Q: The target is a bacterial ChrR-like cupin domain-containing protein.

Target sequence: MNLTDGYVAAAVENAPVKELFPGIRLRSLWTGDNGAKAHVLEMDPGTSWEGLDVHEPGPEEVFVVSGTFNDGARDYPAGTFIHAPAGSSHIPQTTTGCTLFVFYPEG

Starting nanobody, numbered sequentially: QVQLQESGGGLVEAGGSLRLSCLGSGLISSFDAIGWFRQAPGKEREFVASINRRGTYINYADSVKGRFTISRDNAKNTVYLQMSSLKPEDTAVYYCAGANRFRPNVWGQGTQVTVSS

Backbone model:
Amino acid sequence: MNLTDGYVAAAVENAPVKELFPGIRLRSLWTGDNGAKAHVLEMDPGTSWEGLDVHEPGPEEVFVVSGTFNDGARDYPAGTFIHAPAGSSHIPQTTTGCTLFVFYPEG
Amino acid sequence: QVQLQESGGGLVEAGGSLRLSCLGSGLISSFDAIGWFRQAPGKEREFVASINRRGTYINYADSVKGRFTISRDNAKNTVYLQMSSLKPEDTAVYYCAGANRFRPNVWGQGTQVTVSS
């Protein structure tokens, strides 16, 4: 019996990493056959996106794993889920540092 | 690749109006969104307004809501910021920025807006 056939598991500490801005890292956990993506975004304390972070082609689903995330307008503590509609944008930033799980169902 | 150039800045009295333009060297529709930012002397650059490619999501900073309007004219390859009811606090260099996901924004050189009291 192959109950977990097709499972993909990725530990964050082993995931490929790209530094998007100084102190802000994107870790790639999984890309699905349909182009969906699962990432972890790590932001060091006192960091901010340099400009707009826009959500295209589709929406972005965010869960705040640790710390406090600010979207340019309001704070979201750990344990918060955020749905960002396709076409929307924000300015990710953090005073405390934060870690986010980010899912892009449409890539 | 696509470069952005602002224009339309100048000196204006409080309560006045000004329209800024952001023109692309290539199609601005290549950006998923265009935003306006501003930076006053000694301060951090701050968000002013944004518009996505389709025009379905428009955002404003609280400090400019009701006074500023962002719009786009694809035939002229230009994004505009119509500013009205200007205040001395609006004095800054205004920058437009083109955004695509996971890439650094492309920034214009800026245009100075000075609002006298």
């Amino acid at each position: 019996m192959n109950l977990t056939d097709g499972y993909v598991a990725a530990a964050v500490e082993n995931a490929p990493v790209k530094e998007l801005f100084p102190g802000i890292r994107l870790r790639s956990l999984w890309t699905g056959d349909n182009g969906a993506k699962a990432h972890v975004l790590e932001m060091d304390p006192g960091t901010s996106w340099e400009g707009l972070d826009v959500h295209e082609p589709g929406p972005e689903e965010v869960f705040v794993v640790s710390g406090t995330f600010n979207d340019g307008a309001r704070d979201y503590p750990a344990g918060t889920f955020i749905h960002a509609p396709a076409g929307s944008s924000h300015i990710p930033q953090t005073t405390t540092g934060c870690t986010l799980f980010v899912f892009y169902p449409e890539g | 690749q696509v470069q952005l150039q602002e224009s339309g800045g100048g000196l204006v009295e409080a309560g006045g109006s000004l329209r800024l333009s952001c023109l692309g060297s290539g199609l601005i529709s290549s950006f998923d969104a265009i935003g306006w930012f501003r930076q006053a002397p000694g301060k951090e650059r701050e968000f002013v307004a944004s518009i996505n490619r389709r025009g379905t999501y428009i955002n404003y900073a609280d400090s400019v809501k009701g006074r500023f309007t962002i719009s786009r004219d694809n035939a002229k390859n230009t994004v505009y910021l119509q500013m009205s009811s200007l205040k001395p606090e609006d004095t800054a260099v205004y920058y437009c920025a083109g955004a695509n996901r996971f890439r650094p924004n492309v920034w214009g050189q800026g245009t100075q807006v000075t609002v006298s009291s």

A: All structures and outcomes here are computed, so any statement about binding is a prediction rather than a measurement.

Q: What does F102I do in the binder's CDR3?

A: The predicted effect is neutral, so the starting design remains the reference. F102 lies against target L26, H39 and Y104. Isoleucine loses H39 but keeps the other two, suggesting that this patch accepts a hydrophobic side chain without a ring.

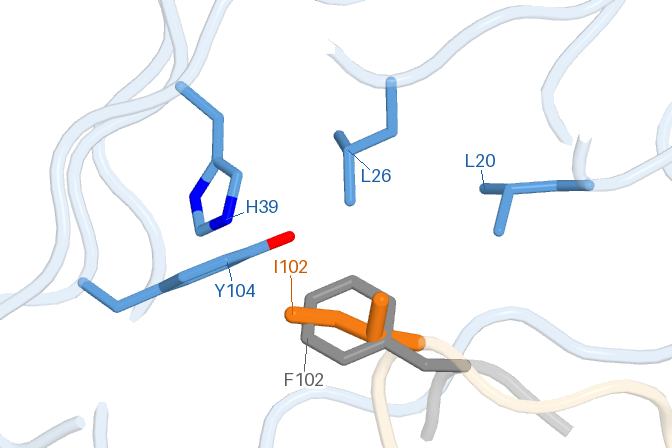
F102I beside target L26, H39 and Y104, with the old side chain gray, the new one orange and target residues blue. Dashes in these pictures mark polar contacts in a single prediction; a bond that most other predictions lack is treated as absent in the text.

Q: What about D32G in CDR1 with R101Q in CDR3?

A: The predicted effect is positive, making this mutant the reference. Glycine removes an acid that pressed against target V54 and E56. Glutamine removes a positive charge near target K37 and still meets target Y104, though arginine's backbone hydrogen bonds go. Target E56 also switches its salt bridge from binder R54 to R53. Relief of like-charge repulsion may explain the gain, but neither substitution is isolated.

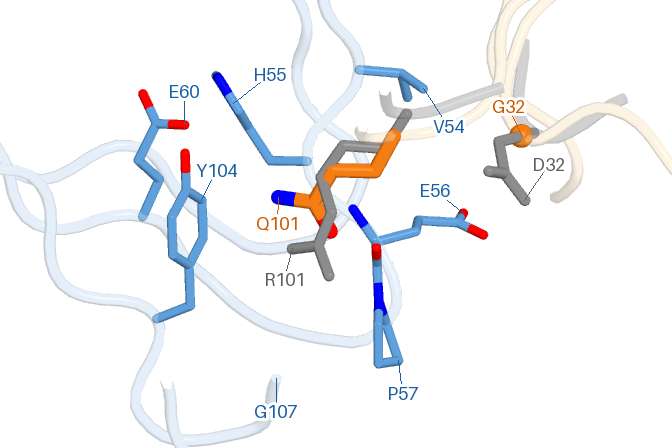
R101Q and D32G with target V54, E56, Y104 and G107.

Q: And G32A with A33R, both in CDR1?

A: The pair has a large negative predicted effect and is dropped. Binder G32 only grazes target V54 and E56, while A33 rests on V54. The mutant has no reliable pose; arginine may be too long to fit against that valine.

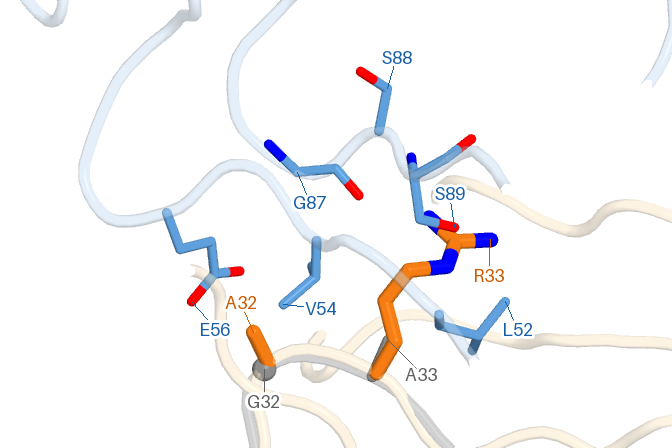
A33R and G32A overlaid on the reference pose, near target V54 and E56.

Q: How does S30E fare?

A: It is neutral in the prediction, and the reference stands. Neither serine nor glutamate at this CDR1 position makes lasting contact with the target, so the added charge presumably has little to act on.

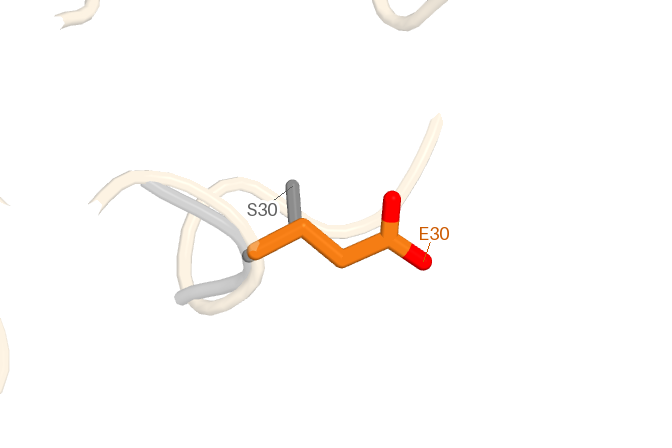
S30E, with no target residue close enough to draw.

Q: What does I34V do in CDR1?

A: Again the predicted effect is neutral, and it is not kept. Both side chains only brush target L52, so trimming one carbon changes little at the interface.

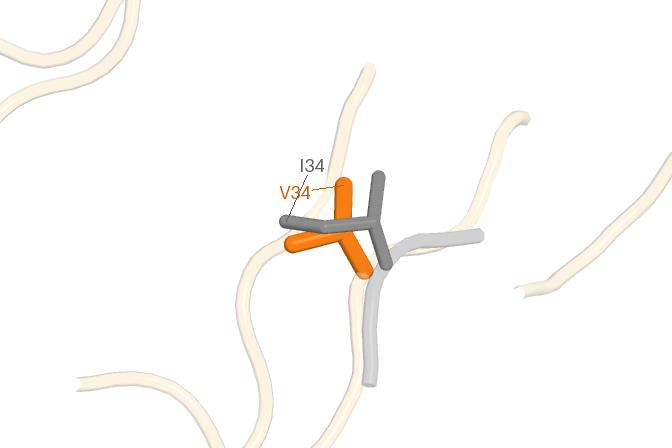
I34V, with no target residue within drawing range.

Q: What happens with N59L in CDR2 and A99H in CDR3?

A: The predicted effect is strongly negative, so neither is kept. Binder N59 hardly reaches target S89, whereas A99 sits against target L52 and V54. A bulky, polar ring could crowd that hydrophobic contact, but the mutant lacks a dependable pose to confirm it.

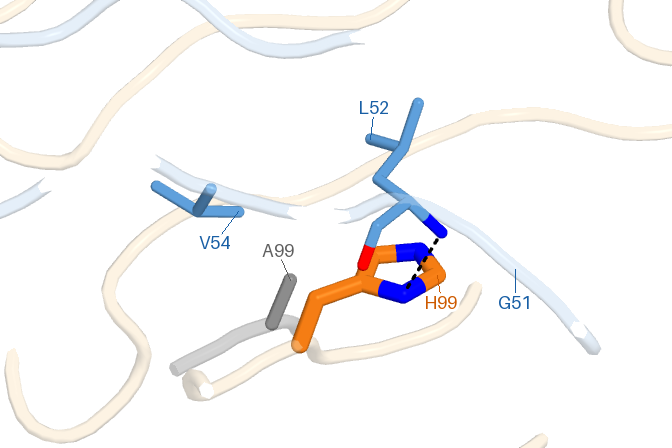
A99H beside target G51, L52 and V54.

Q: And S50R in CDR2?

A: This substitution alone has a large negative predicted effect and is discarded. Serine fits against target L52, and with arginine no convincing pose emerges. A long, charged side chain probably finds neither room nor a partner there.

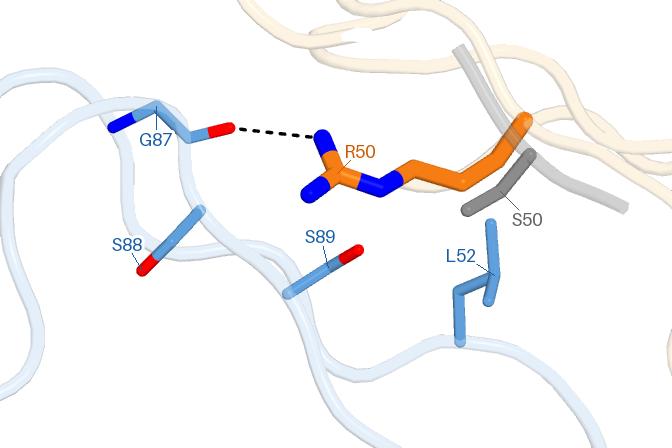
S50R near target L52, G87, S88 and S89.

Q: What about S50N with N52S, also in CDR2?

A: The prediction is sharply negative, leaving the reference unchanged. N50 keeps contact with target L52 and adds a hydrogen bond to target S89. However, S52 loses asparagine's hydrogen bond to the target G87 backbone, and binder F102 loses contacts with target K18 and K37. Serine may be too short at 52, or asparagine too large at 50.

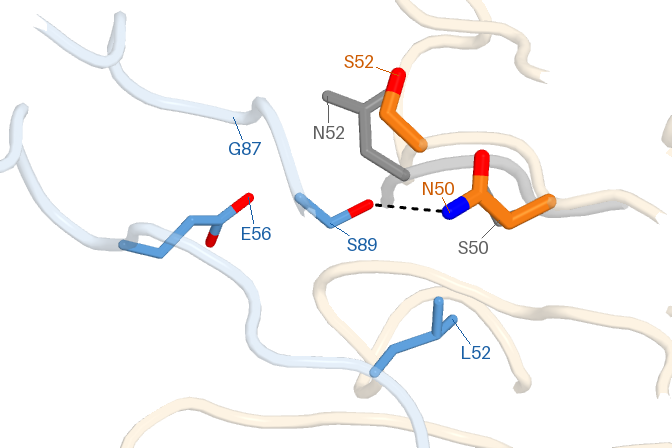
S50N and N52S with target L52, G87 and S89.

Q: How do N52H and R54Y fare in that loop?

A: Their predicted effect is negative, and both are dropped. Histidine still touches target G87 but trades the backbone hydrogen bond there for one to target E56. Binder F102 also loses its bond to target K18. Neither residue at binder position 54 engages the target steadily, so the trade at 52 is the likelier cause.

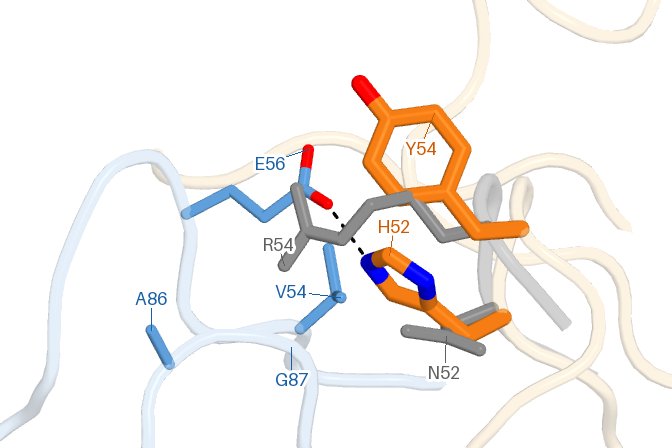
N52H and R54Y near target E56, A86 and G87.

Q: What about A33D in CDR1 with R54K in CDR2?

A: A large negative effect is predicted, with no trustworthy pose, so the reference stays. R54K conserves charge at a position without steady contact. A33D looks more disruptive, since it puts an acid where alanine meets hydrophobic target V54.

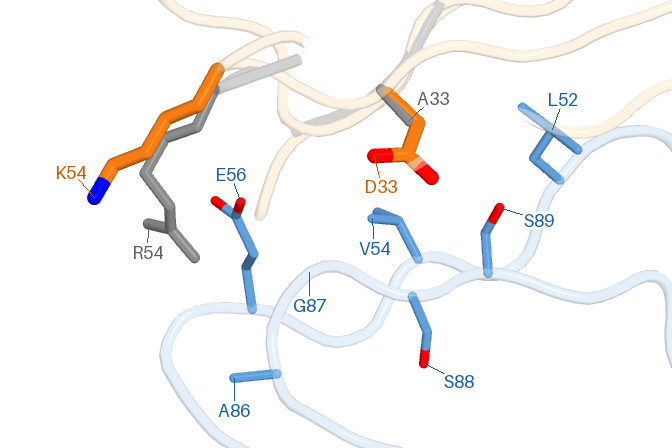
A33D and R54K overlaid on the reference pose, near target V54, E56 and G87.

Q: And S50E in CDR2 with A99V in CDR3?

A: These too are strongly negative in the prediction and are set aside. Both original residues touch target L52, and A99 also meets target V54. No credible pose remains, perhaps because both side chains grow in a tight space and one adds charge.

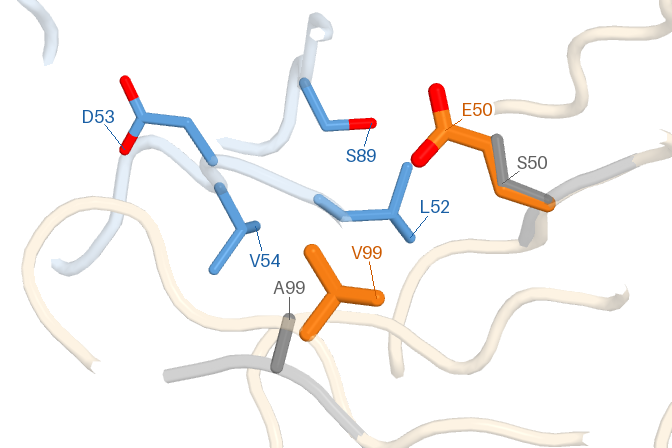
S50E and A99V overlaid on the reference pose, beside target L52, V54 and S89.

Q: What does F102L do in CDR3?

A: Its predicted effect is positive, and it becomes the reference. Leucine keeps target L26 and Y104 while exchanging K37 and H39 for W49. Its backbone hydrogen bond moves from target K18 to D53, and binder Q101 gains one to the target E56 backbone. Since isoleucine gave no gain, leucine's shape probably matters, branching farther from the backbone.

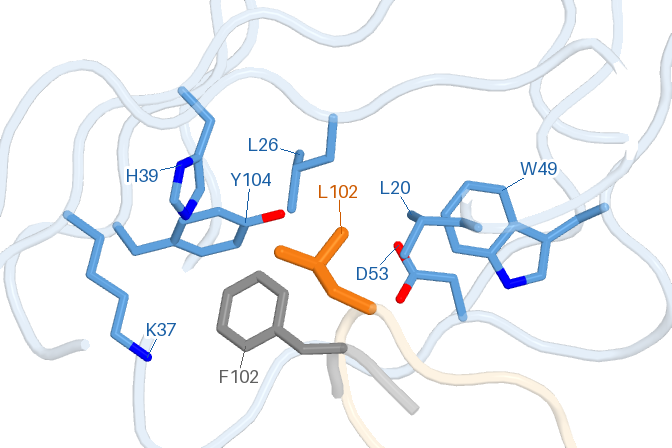
F102L among target L26, H39, W49, D53 and Y104.

Q: What about N52H in CDR2 with Q101S in CDR3?

A: The predicted effect is large and negative, so neither stays. H52 again swaps target G87 for E56 as its hydrogen-bond partner. Serine loses glutamine's bonds to the backbone of target E56 and G107, along with its contact with target Y104, and binder L102 leaves target L26. Serine seems too short, though histidine may share the blame.

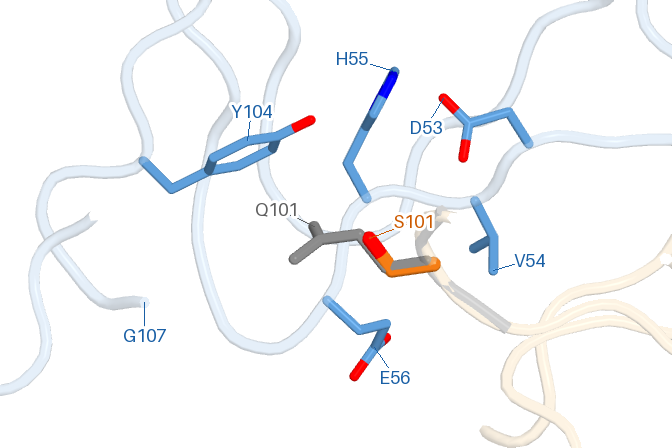
Q101S near target D53, E56, Y104 and G107.

Q: How does S30E fare on this reference?

A: The predicted effect is still neutral, and serine is retained. As before, neither residue forms a steady contact from this part of CDR1.

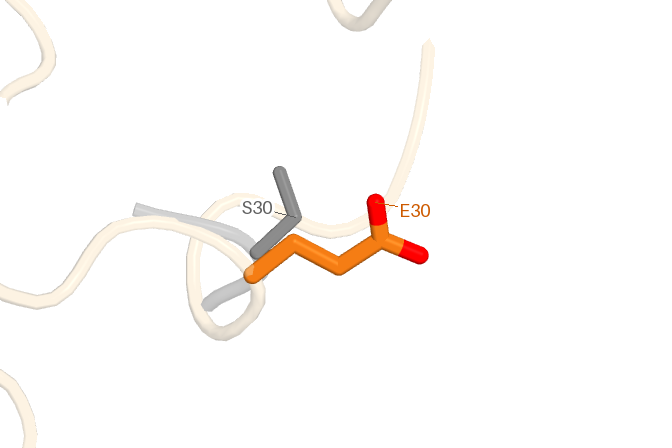
S30E, with no target residue near enough to show.

Q: And L102F with N105Q, both in CDR3?

A: Together they are strongly negative in the prediction and are not kept. Phenylalanine returns to target K18 and H39, losing W49 and D53, while binder Q101 loses its bond to target E56. Q105 retains asparagine's contact with target G51 and hydrogen bond to the target L52 backbone. Undoing F102L probably contributes, but the longer amide may cost something too.

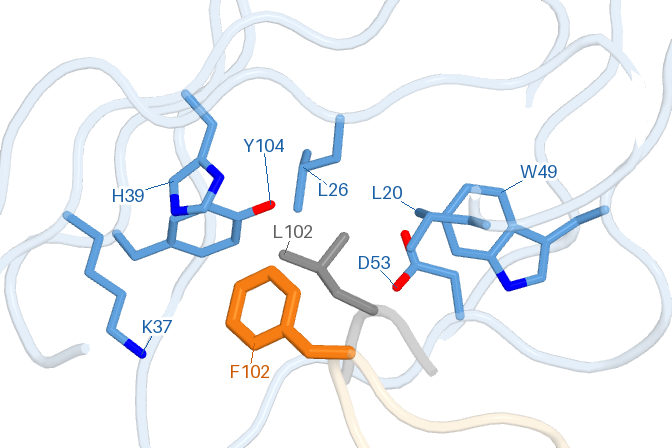
L102F among target L26, H39, W49, D53 and Y104.

Q: What happens with G35L in CDR1 and P104I in CDR3?

A: The model predicts a large negative effect, and the reference holds. Binder G35 only skims target L52, as binder P104 does target L20 and F21. The mutant has no reliable pose. Leucine may not fit where glycine sat, or losing proline may reshape CDR3.

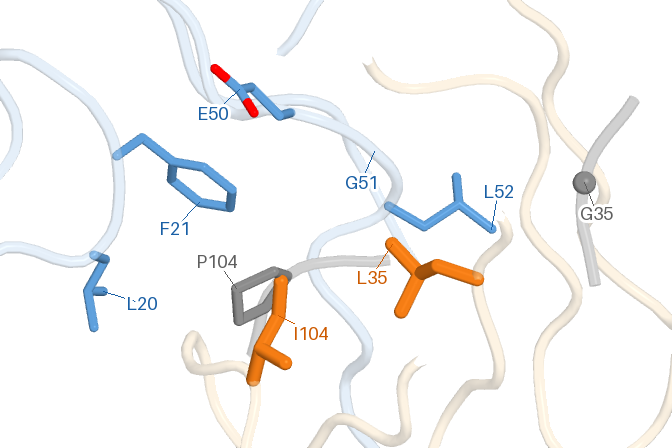
P104I and G35L near target L20, F21 and L52.

Q: What about I34V in CDR1 with N100Y in CDR3?

A: The predicted effect is positive, and both are carried forward. V34 still just brushes target L52. N100 lightly touched target D53 and V54, and tyrosine adds only a faint contact with L52. I34V was neutral on an earlier reference, which points toward tyrosine, but these contacts do not explain the gain.

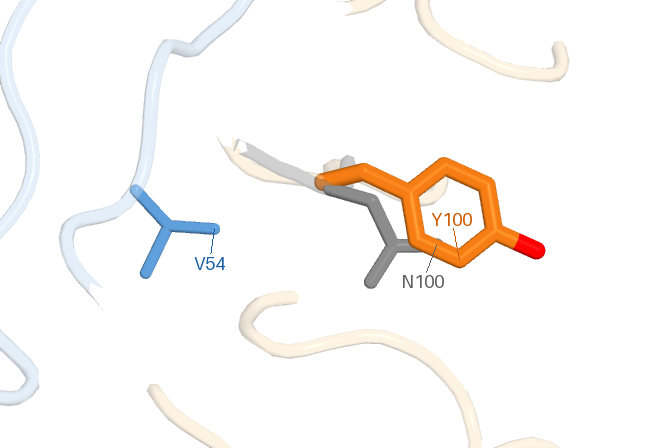
N100Y beside target V54.

Q: Which design comes out best?

A: That last mutant, carrying D32G, I34V, N100Y, R101Q and F102L. It has a confidently modelled interface and is predicted to bind far better than the starting design.

Final sequence: QVQLQESGGGLVEAGGSLRLSCLGSGLISSFGAVGWFRQAPGKEREFVASINRRGTYINYADSVKGRFTISRDNAKNTVYLQMSSLKPEDTAVYYCAGAYQLRPNVWGQGTQVTVSS

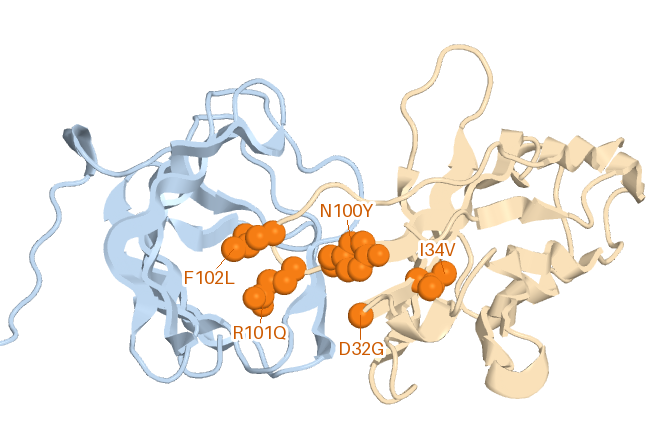
The final complex, with the target pale blue, the binder pale orange and side chains that differ from the start as orange spheres.

Q: What does this target want from a binder?

A: The predictions favor a close hydrophobic fit around target G51, L52, V54 and I91, supplied by the binder's framework residues F37, F47 and W107 and its small A33 and A99. In CDR3, they favor leucine at 102 against target L26, W49 and Y104, with tyrosine at 100 a less well explained addition.

They also favor amides that reach the target backbone: binder N52 to target G87, Q101 to E56 and G107, and N105 to L52. Target E56 is met by binder R53 and the backbone of G32, while binder Y57 covers target G87 and S88.

The changes to avoid are added bulk or charge at binder positions 33, 35, 50 and 99, replacing N52 and shortening Q101, although most of that evidence comes from paired substitutions.